Fitting a nanobody to a CARDB domain-containing protein

How can a nanobody cover a surface where greasy side chains, charges and exposed backbone lie side by side? That is the problem posed by this site on a CARDB domain-containing protein from Aeropyrum pernix: burying carbon is generally favorable, but polar groups that lose their water need new partners. All structures and binding outcomes here are computed, and none is measured.

Target sequence: MTVPANSTATVEVPTAPDQAISVVSATVSGGSTTSVQSTVVDLGKIVVTLSNTGASDETVTLTVEAVVVLYSAFGKKEKTIRF

Starting nanobody: QVQLQESGGGLVQAGGSLRLSCAASGGSISDYAIGWFRQAPGKEREFVAASRSSGGSTYYADSVRGRFTISRDNAKNTVYLEMNSLKPEDTAVYYCAAGLEGIQYVDDEDDYLFWGQGTQVTVSS

Co-folded model of the target and the binder:
């Protein structure tokens, strides 16, 4: 995705509305002045805000790792998945 | 959370066709990426096909491309795998799985959360 110079952009990563999910990491590659400003878990999505403080537009790749809680008869299980 | 139940497996002659069904309950298939995987005796489980809900994108392993078709019926909350031109090497237990819609790699079983029990497909020569 492209983040314009001196601006922010939001990325919505679709999940599922009834899953308990926690972000472990959100990382950006492919740029030098663009970084993750925030992550928010919303209903059915993870919302990531990227900030480019540089003078040039940057095209970057976002990777999000998150933990999903799964329930069974014997308790809960956590699984890390990649977006 | 969603539960998945495969059906439609069986014995078929080489060159024949089968259609597998993956019926979902406890959630809507429209919220999930759905994948088919298979495991032959003594082998690791391998990717077969996947369908994303958004955009309708479909994905196939090279070994099945052109022979297998994945499709969705949202009204029946069911995903299908239509298998044509079957070969003995397609013999395996076939599993359907559900992953969150945004998962990065639809062909990686580690990114899928919910799994069916499997249905046996046997292709005789």
């Amino acid at each position: 995705m492209t983040v314009p110079a001196n601006s922010t952009a939001t990325v919505e990563v679709p999940t599922a509305p009834d899953q308990a999910i926690s972000v472990v990491s959100a990382t950006v590659s492919g740029g030098s002045t663009t970084s993750v400003q925030s992550t928010v878990v919303d209903l059915g999505k993870i919302v990531v805000t990227l900030s480019n403080t540089g003078a040039s537009d940057e095209t970057v790749t976002l990777t999000v790792e998150a933990v999903v809680v799964l329930y069974s008869a014997f308790g809960k299980k956590e699984k890390t998945i990649r977006f | 959370q969603v539960q998945l139940q495969e059906s439609g497996g069986g014995l078929v002659q080489a060159g024949g066709s089968l259609r597998l069904s993956c019926a979902a309950s406890g959630g809507s298939i429209s919220d999930y990426a759905i994948g088919w995987f298979r495991q032959a005796p003594g082998k690791e489980r391998e990717f077969v096909a996947a369908s994303r809900s958004s955009g309708g994108s479909t994905y196939y392993a090279d070994s099945v491309r052109g022979r297998f078709t994945i499709s969705r019926d949202n009204a029946k909350n069911t995903v299908y795998l239509e298998m044509n031109s079957l070969k003995p090497e397609d013999t395996a237990v076939y599993y359907c799985a559900a992953g969150l819609e945004g998962i990065q790699y639809v062909d990686d079983e580690d990114d899928y959360l919910f799994w069916g029990q499997g249905t046996q497909v046997t292709v005789s020569s």

Residues are numbered sequentially along each chain, without an antibody numbering scheme, and every edit is in the binder. At the start, the binder's CDR1 loop rests D31 and Y32 against target loop residues P17 and A16. In CDR3, L100, L113 and F114 supply nonpolar contacts, G102 hydrogen-bonds to the backbone of target P14, and D108 and D111 form salt bridges with target R82. Each variant is made from the best design so far and compared with it.

1. What happens with L to E at position 100, D to Q at position 110 and Y to H at position 112? Prediction: The variant is far less likely to bind, by the model, and is dropped. Binder L100 lies against target T15, A16, Q19 and F83, while the backbones of D110 and Y112 hydrogen-bond to target K79. The variant has no reliable placement, perhaps because glutamate brings a charge into a partly nonpolar patch.

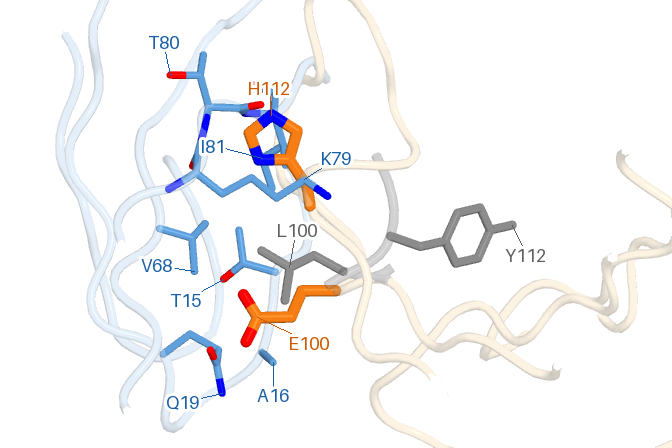
L to E at position 100 and Y to H at position 112, overlaid on the earlier pose, with old side chains gray, new ones orange and target residues, including T15, Q19 and K79, blue. Each close-up shows one of several predicted models, with close polar atoms joined by dashes; the description keeps to bonds found in a majority of the models.

2. What about D to E at position 31 with I to L at position 103? Prediction: The pair is predicted to impair binding, so the starting design stays. Binder D31 rests on target P17, and I103 grazes target I81, R82 and F83. Both edits are conservative, yet the docking becomes uncertain, and the contacts do not show why.

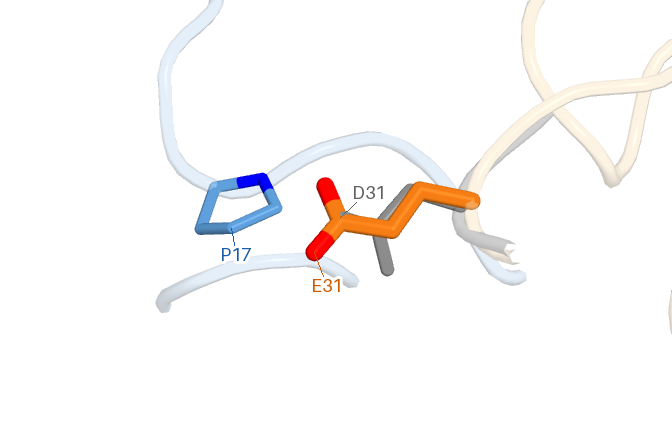
D to E at position 31, beside target P17.

3. How do S to T at position 28, D to Y at position 31 and L to F at position 100 fare? Prediction: They are predicted to improve binding greatly, and all are carried forward. Binder T28 gains a backbone hydrogen bond to target D18, and Y31 spreads beyond P17 to target A16 and D18. F100 keeps the leucine's partners and also reaches target I21 and V68. Elsewhere, binder Q1 gains a hydrogen bond to the backbone of target V69, while binder Q104 and Y112 lose their backbone bonds. The broad rings plausibly cover more surface, but no single edit can take the credit.

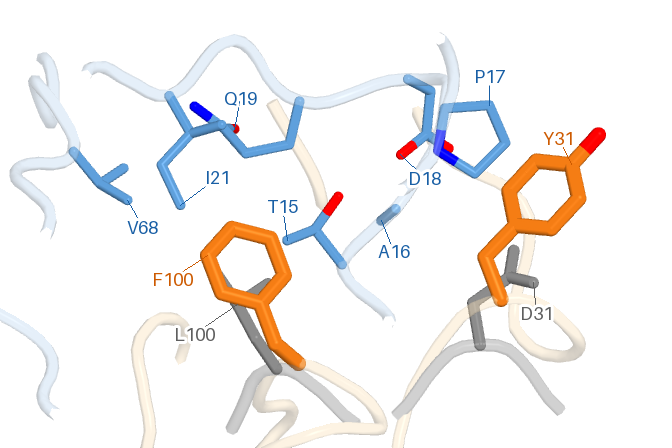
L to F at position 100 and D to Y at position 31, with target T15 through Q19, I21 and V68.

4. What follows from Y to S at position 32, G to A at position 102 and Y to R at position 112? Prediction: By the model, this variant is much less likely to bind. Binder Y32 lies against target A16 and D18 and hydrogen-bonds to D18, a reach that serine probably lacks. Alanine may also disturb the backbone bond from G102 to target P14. No dependable complex emerges.

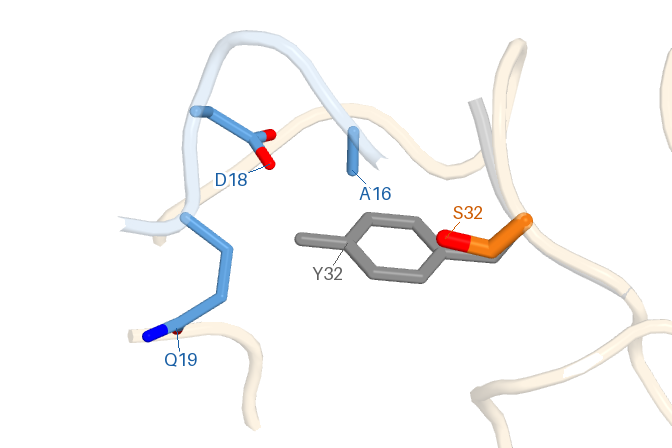
Y to S at position 32, overlaid on the earlier pose near target A16, D18 and Q19.

5. What comes of Y to D at position 31 and G to F at position 102? Prediction: These edits are predicted to impair binding severely. They remove the ring covering target A16, P17 and D18, and add bulk where the binder backbone meets target P14. With no settled pose to inspect, repulsion from D18 and crowding near P14 remain guesses.

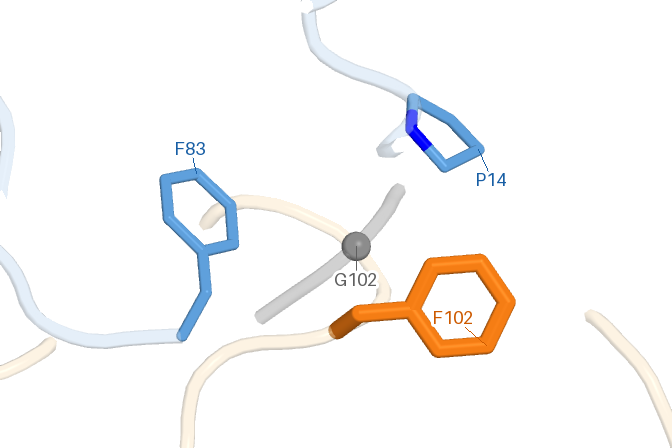
G to F at position 102, with target P14 and F83.

6. What do G to K at position 27, T to K at position 28 and F to V at position 114 do? Prediction: They make the design far less likely to bind, by the model. Binder K27 gains a hydrogen bond to the backbone of target P17, but K28 loses the bond to target D18. V114 gives up the phenylalanine's contacts with target Q19 and L70, and binder Q1 also slips off L70. New bonds from binder Q104 to target R82 and F83 apparently cannot compensate.

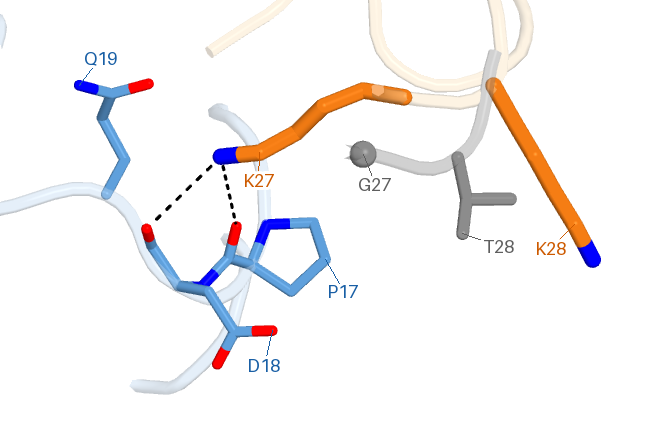
G to K at position 27 and T to K at position 28, near target P17, D18 and Q19.

7. What about T to M at position 28, F to L at position 100 and Y to F at position 112? Prediction: The variant is about as likely to bind, by the model, and is not adopted. Binder M28 loses the bond to target D18, L100 no longer reaches target A16, I21 or V68, and F112, like the tyrosine, only brushes target K79. New backbone bonds, from binder E101 to target T15 and binder Q104 to target R82, may offset the losses.

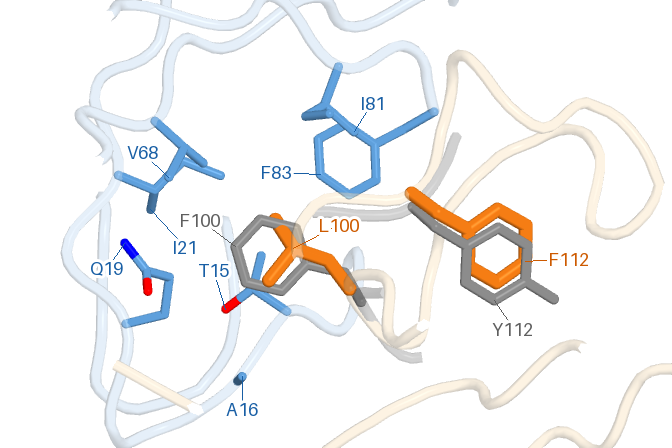
F to L at position 100 and Y to F at position 112, with target residues including T15, Q19, I21, V68 and F83.

8. How does the design respond to Y to R at position 32 and Y to E at position 112? Prediction: The pair is predicted to impair binding sharply. Arginine could in principle pair with target D18, but the variant finds no clear docking position. Since binder Y112 hardly meets target K79, losing the Y32 ring against target A16 and D18 seems the likelier cause.

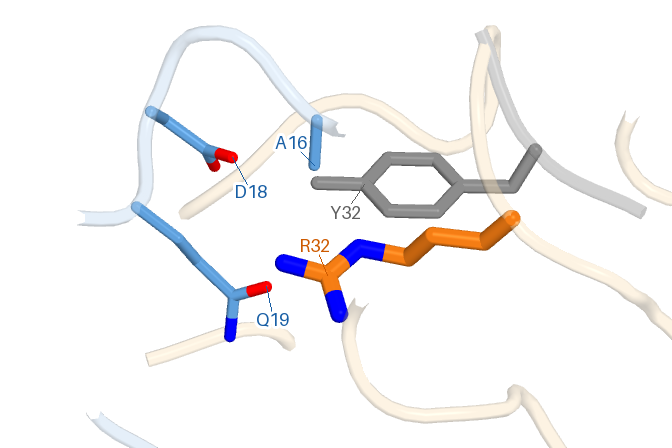
Y to R at position 32, beside target A16, D18 and Q19.

9. What happens with G to V at position 27, I to V at position 103 and Y to F at position 112? Prediction: This design is much less likely to bind, by the model. Both valines only skim the target, as their predecessors do, and F112 gains a backbone hydrogen bond to target K79. However, binder framework residue Q1 loses its hold on target V69, L70 and Y71, so the cost may be indirect.

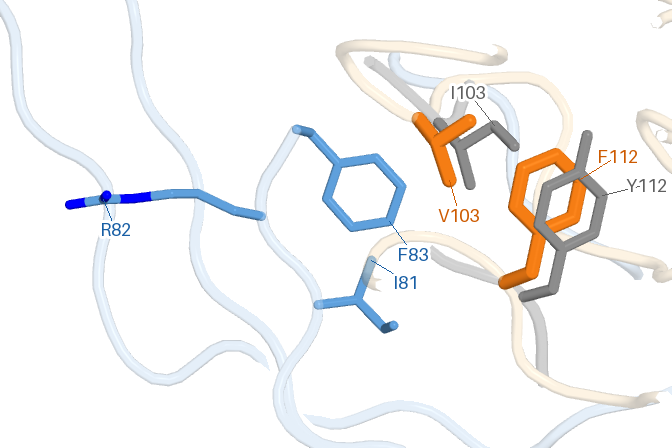
I to V at position 103 and Y to F at position 112, with target I81, R82 and F83.

10. What is the effect of Y to D at position 31, I to V at position 103 and Q to Y at position 104? Prediction: Together they are predicted to impair binding greatly. Binder I103 and Q104 have only glancing contact with target F83 and R82, whereas Y31 covers target A16, P17 and D18. Trading that ring for an acid is a plausible cause, though the new interface is unresolved.

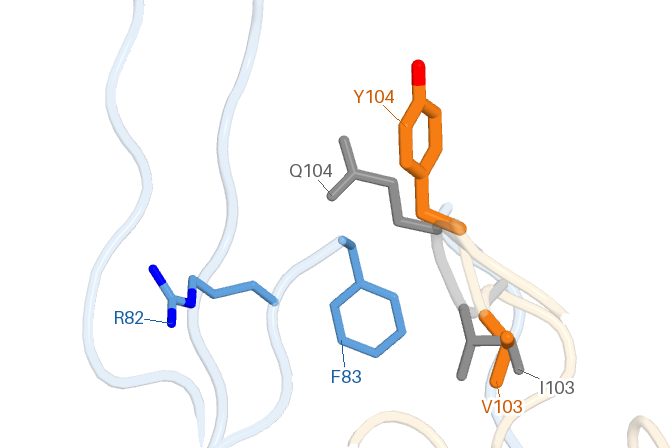
Q to Y at position 104 and I to V at position 103, overlaid on the earlier pose near target R82 and F83.

11. How do Y to N at position 31, F to Y at position 100 and G to F at position 102 fare? Prediction: By the model, the result is far less likely to bind. Its placement is unreliable, and each edit is suspect. Asparagine offers less surface to target P17, tyrosine adds a hydroxyl to a ring that meets nonpolar target I21 and V68, and phenylalanine may obstruct the backbone bond to target P14.

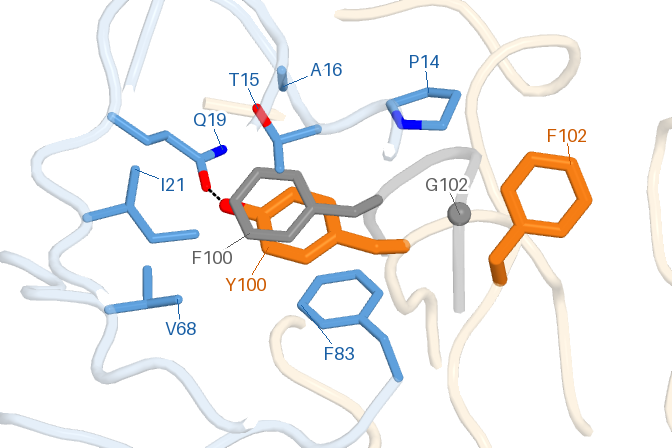
F to Y at position 100 and G to F at position 102, with target residues including P14, I21, V68 and F83.

12. What comes of Y to V at position 32 with D to N at position 110? Prediction: The edits are predicted to impair binding heavily, leaving no trustworthy pose. Valine cannot reproduce the tyrosine's side-chain hydrogen bonding or broad face beside target D18. Binder D110 bonds to target K79 through its backbone, which asparagine retains, though losing the negative charge could also matter.

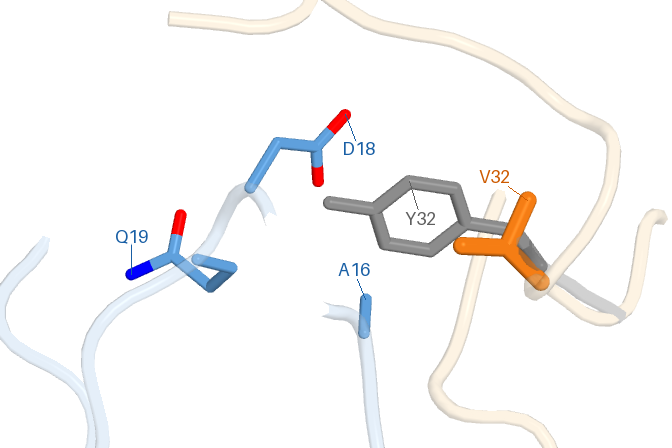
Y to V at position 32, overlaid on the earlier pose with target A16, D18 and Q19.

13. What about Y to I at position 32 and L to Y at position 113? Prediction: The variant is far less likely to bind, by the model. Binder L113 nestles against target V68, K79 and I81, where tyrosine may be too large. The ring beside target A16 and D18 disappears too, and the uncertain docking cannot separate these effects.

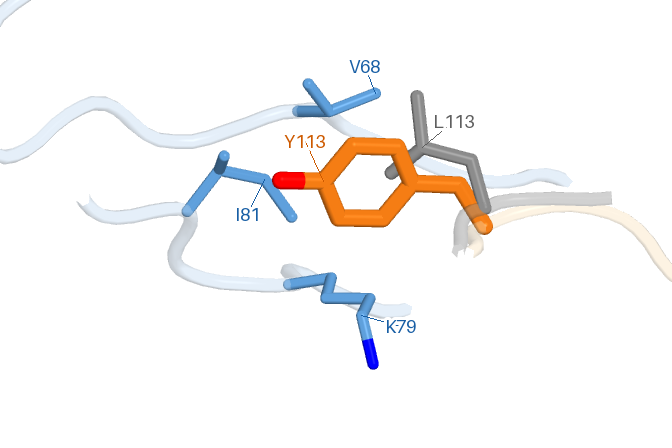
L to Y at position 113, overlaid on the earlier pose with target V68, K79 and I81.

14. What follows from G to A at position 102 and I to Y at position 103? Prediction: This pair is predicted to impair binding strongly. Binder Y103 gains contact with target R82 and F83, but A102 loses the backbone bond to target P14, and neighboring E101 leaves P14 too. This suggests that the close backbone approach is worth more than the added packing.

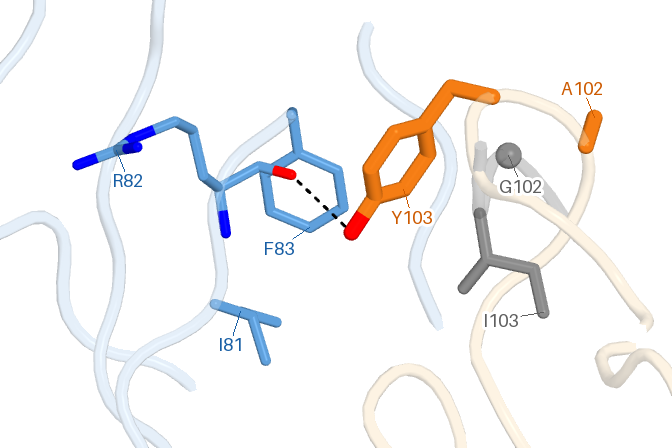
G to A at position 102 and I to Y at position 103, with the old binder overlaid on the new pose near target I81, R82 and F83.

15. What do Y to F at position 31, Y to T at position 32 and F to H at position 100 do? Prediction: They leave the design much less likely to bind, by the model, with no well-defined complex. Threonine is probably too short to replace binder Y32 against target A16 and D18. Histidine, being more polar than phenylalanine, may suit target I21, V68 and F83 poorly.

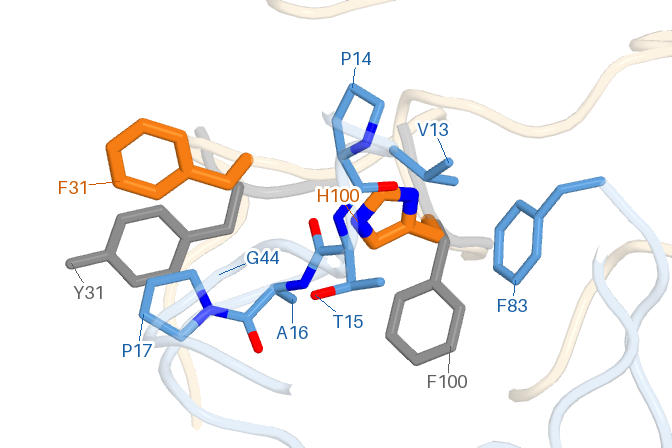
F to H at position 100 and Y to F at position 31, overlaid on the earlier pose with target residues including T15, A16, P17 and F83.

16. What happens with A to L at position 33 and I to L at position 103? Prediction: The variant is more likely to bind, by the model, and becomes the best design so far. Binder L103 settles against target F83, which isoleucine only grazes, perhaps because leucine branches farther from the backbone. L33, like the alanine, has no consistent target contact, so any contribution from it is presumably indirect.

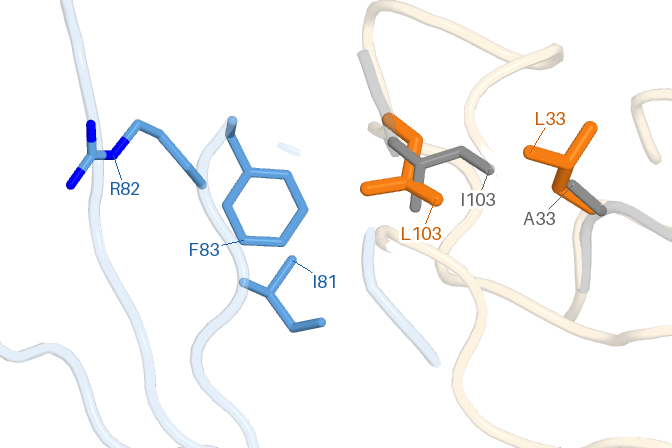
I to L at position 103 and A to L at position 33, with target I81, R82 and F83.

17. How do G to F at position 27, Y to L at position 32 and L to V at position 103 fare? Prediction: They are predicted to impair binding severely. Leucine lacks the hydroxyl that binder Y32 can offer target D18, valine may fall short of target F83, and phenylalanine adds bulk where G27 skirts D18. The pose is too uncertain to confirm any of these causes.

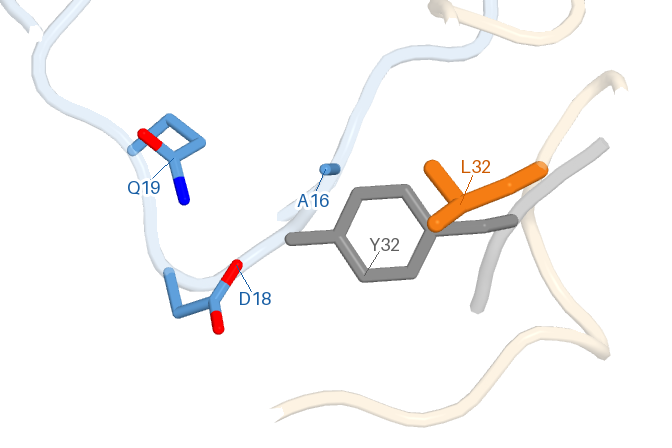
Y to L at position 32, near target A16, D18 and Q19.

18. What is the effect of Y to V at position 31 and D to E at position 110? Prediction: By the model, the variant is less likely to bind, and it is set aside. Binder E110 keeps the backbone bond to target K79, but V31 touches only target P17, giving up A16 and D18. Binder T28 also loses its bond to target D18, and F114 its contact with target Q19. Thinner coverage of this target loop is the likely cost.

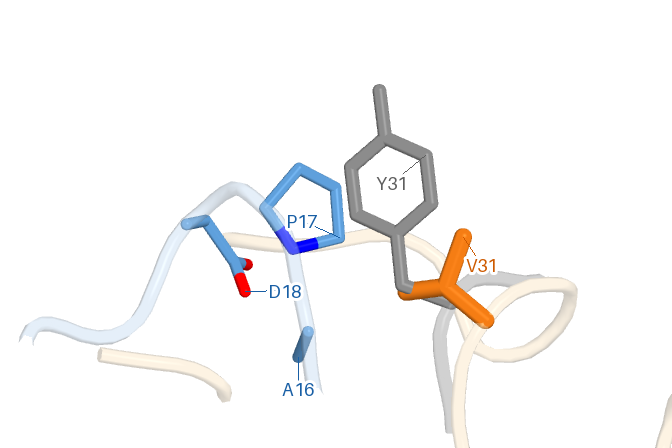
Y to V at position 31, with target A16, P17 and D18.

The best design overall is variant 16, which is far more likely to bind than the start, by the model, and has a confidently predicted interface. It carries S to T at position 28, D to Y at position 31, A to L at position 33, L to F at position 100 and I to L at position 103.

Final sequence: QVQLQESGGGLVQAGGSLRLSCAASGGTISYYLIGWFRQAPGKEREFVAASRSSGGSTYYADSVRGRFTISRDNAKNTVYLEMNSLKPEDTAVYYCAAGFEGLQYVDDEDDYLFWGQGTQVTVSS

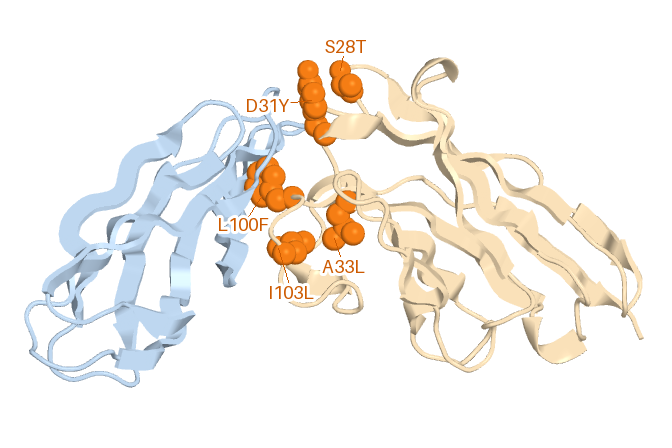
The whole final complex, with the target pale blue, the binder pale orange and side chains that differ from the start as orange spheres.

What does this target want from a binder? The predictions favor aromatic cover for the target loop from A16 to D18, supplied by binder Y31 and Y32, with hydrogen bonds to D18 from Y32 and the backbone of T28. Binder position 100 suits a large nonpolar side chain: phenylalanine reaches target I21 and V68, although one variant with leucine fares about equally. Glycine at 102 allows backbone pairing with target P14, and leucine at 103, adopted together with L33, meets target F83. Binder Q1, D110, L113 and F114 complete the interface along the target strands bearing L70 and K79.

The predictions disfavor replacing binder Y32 or G102, shrinking Y31, putting a polar or charged group at position 100, and dislodging Q1. Each warning rests on combined edits, so it describes a pattern rather than an isolated effect. Across that pattern, a new contact appears to be of little use when it costs the binder its hold on target P14, D18 and its neighbors, or L70.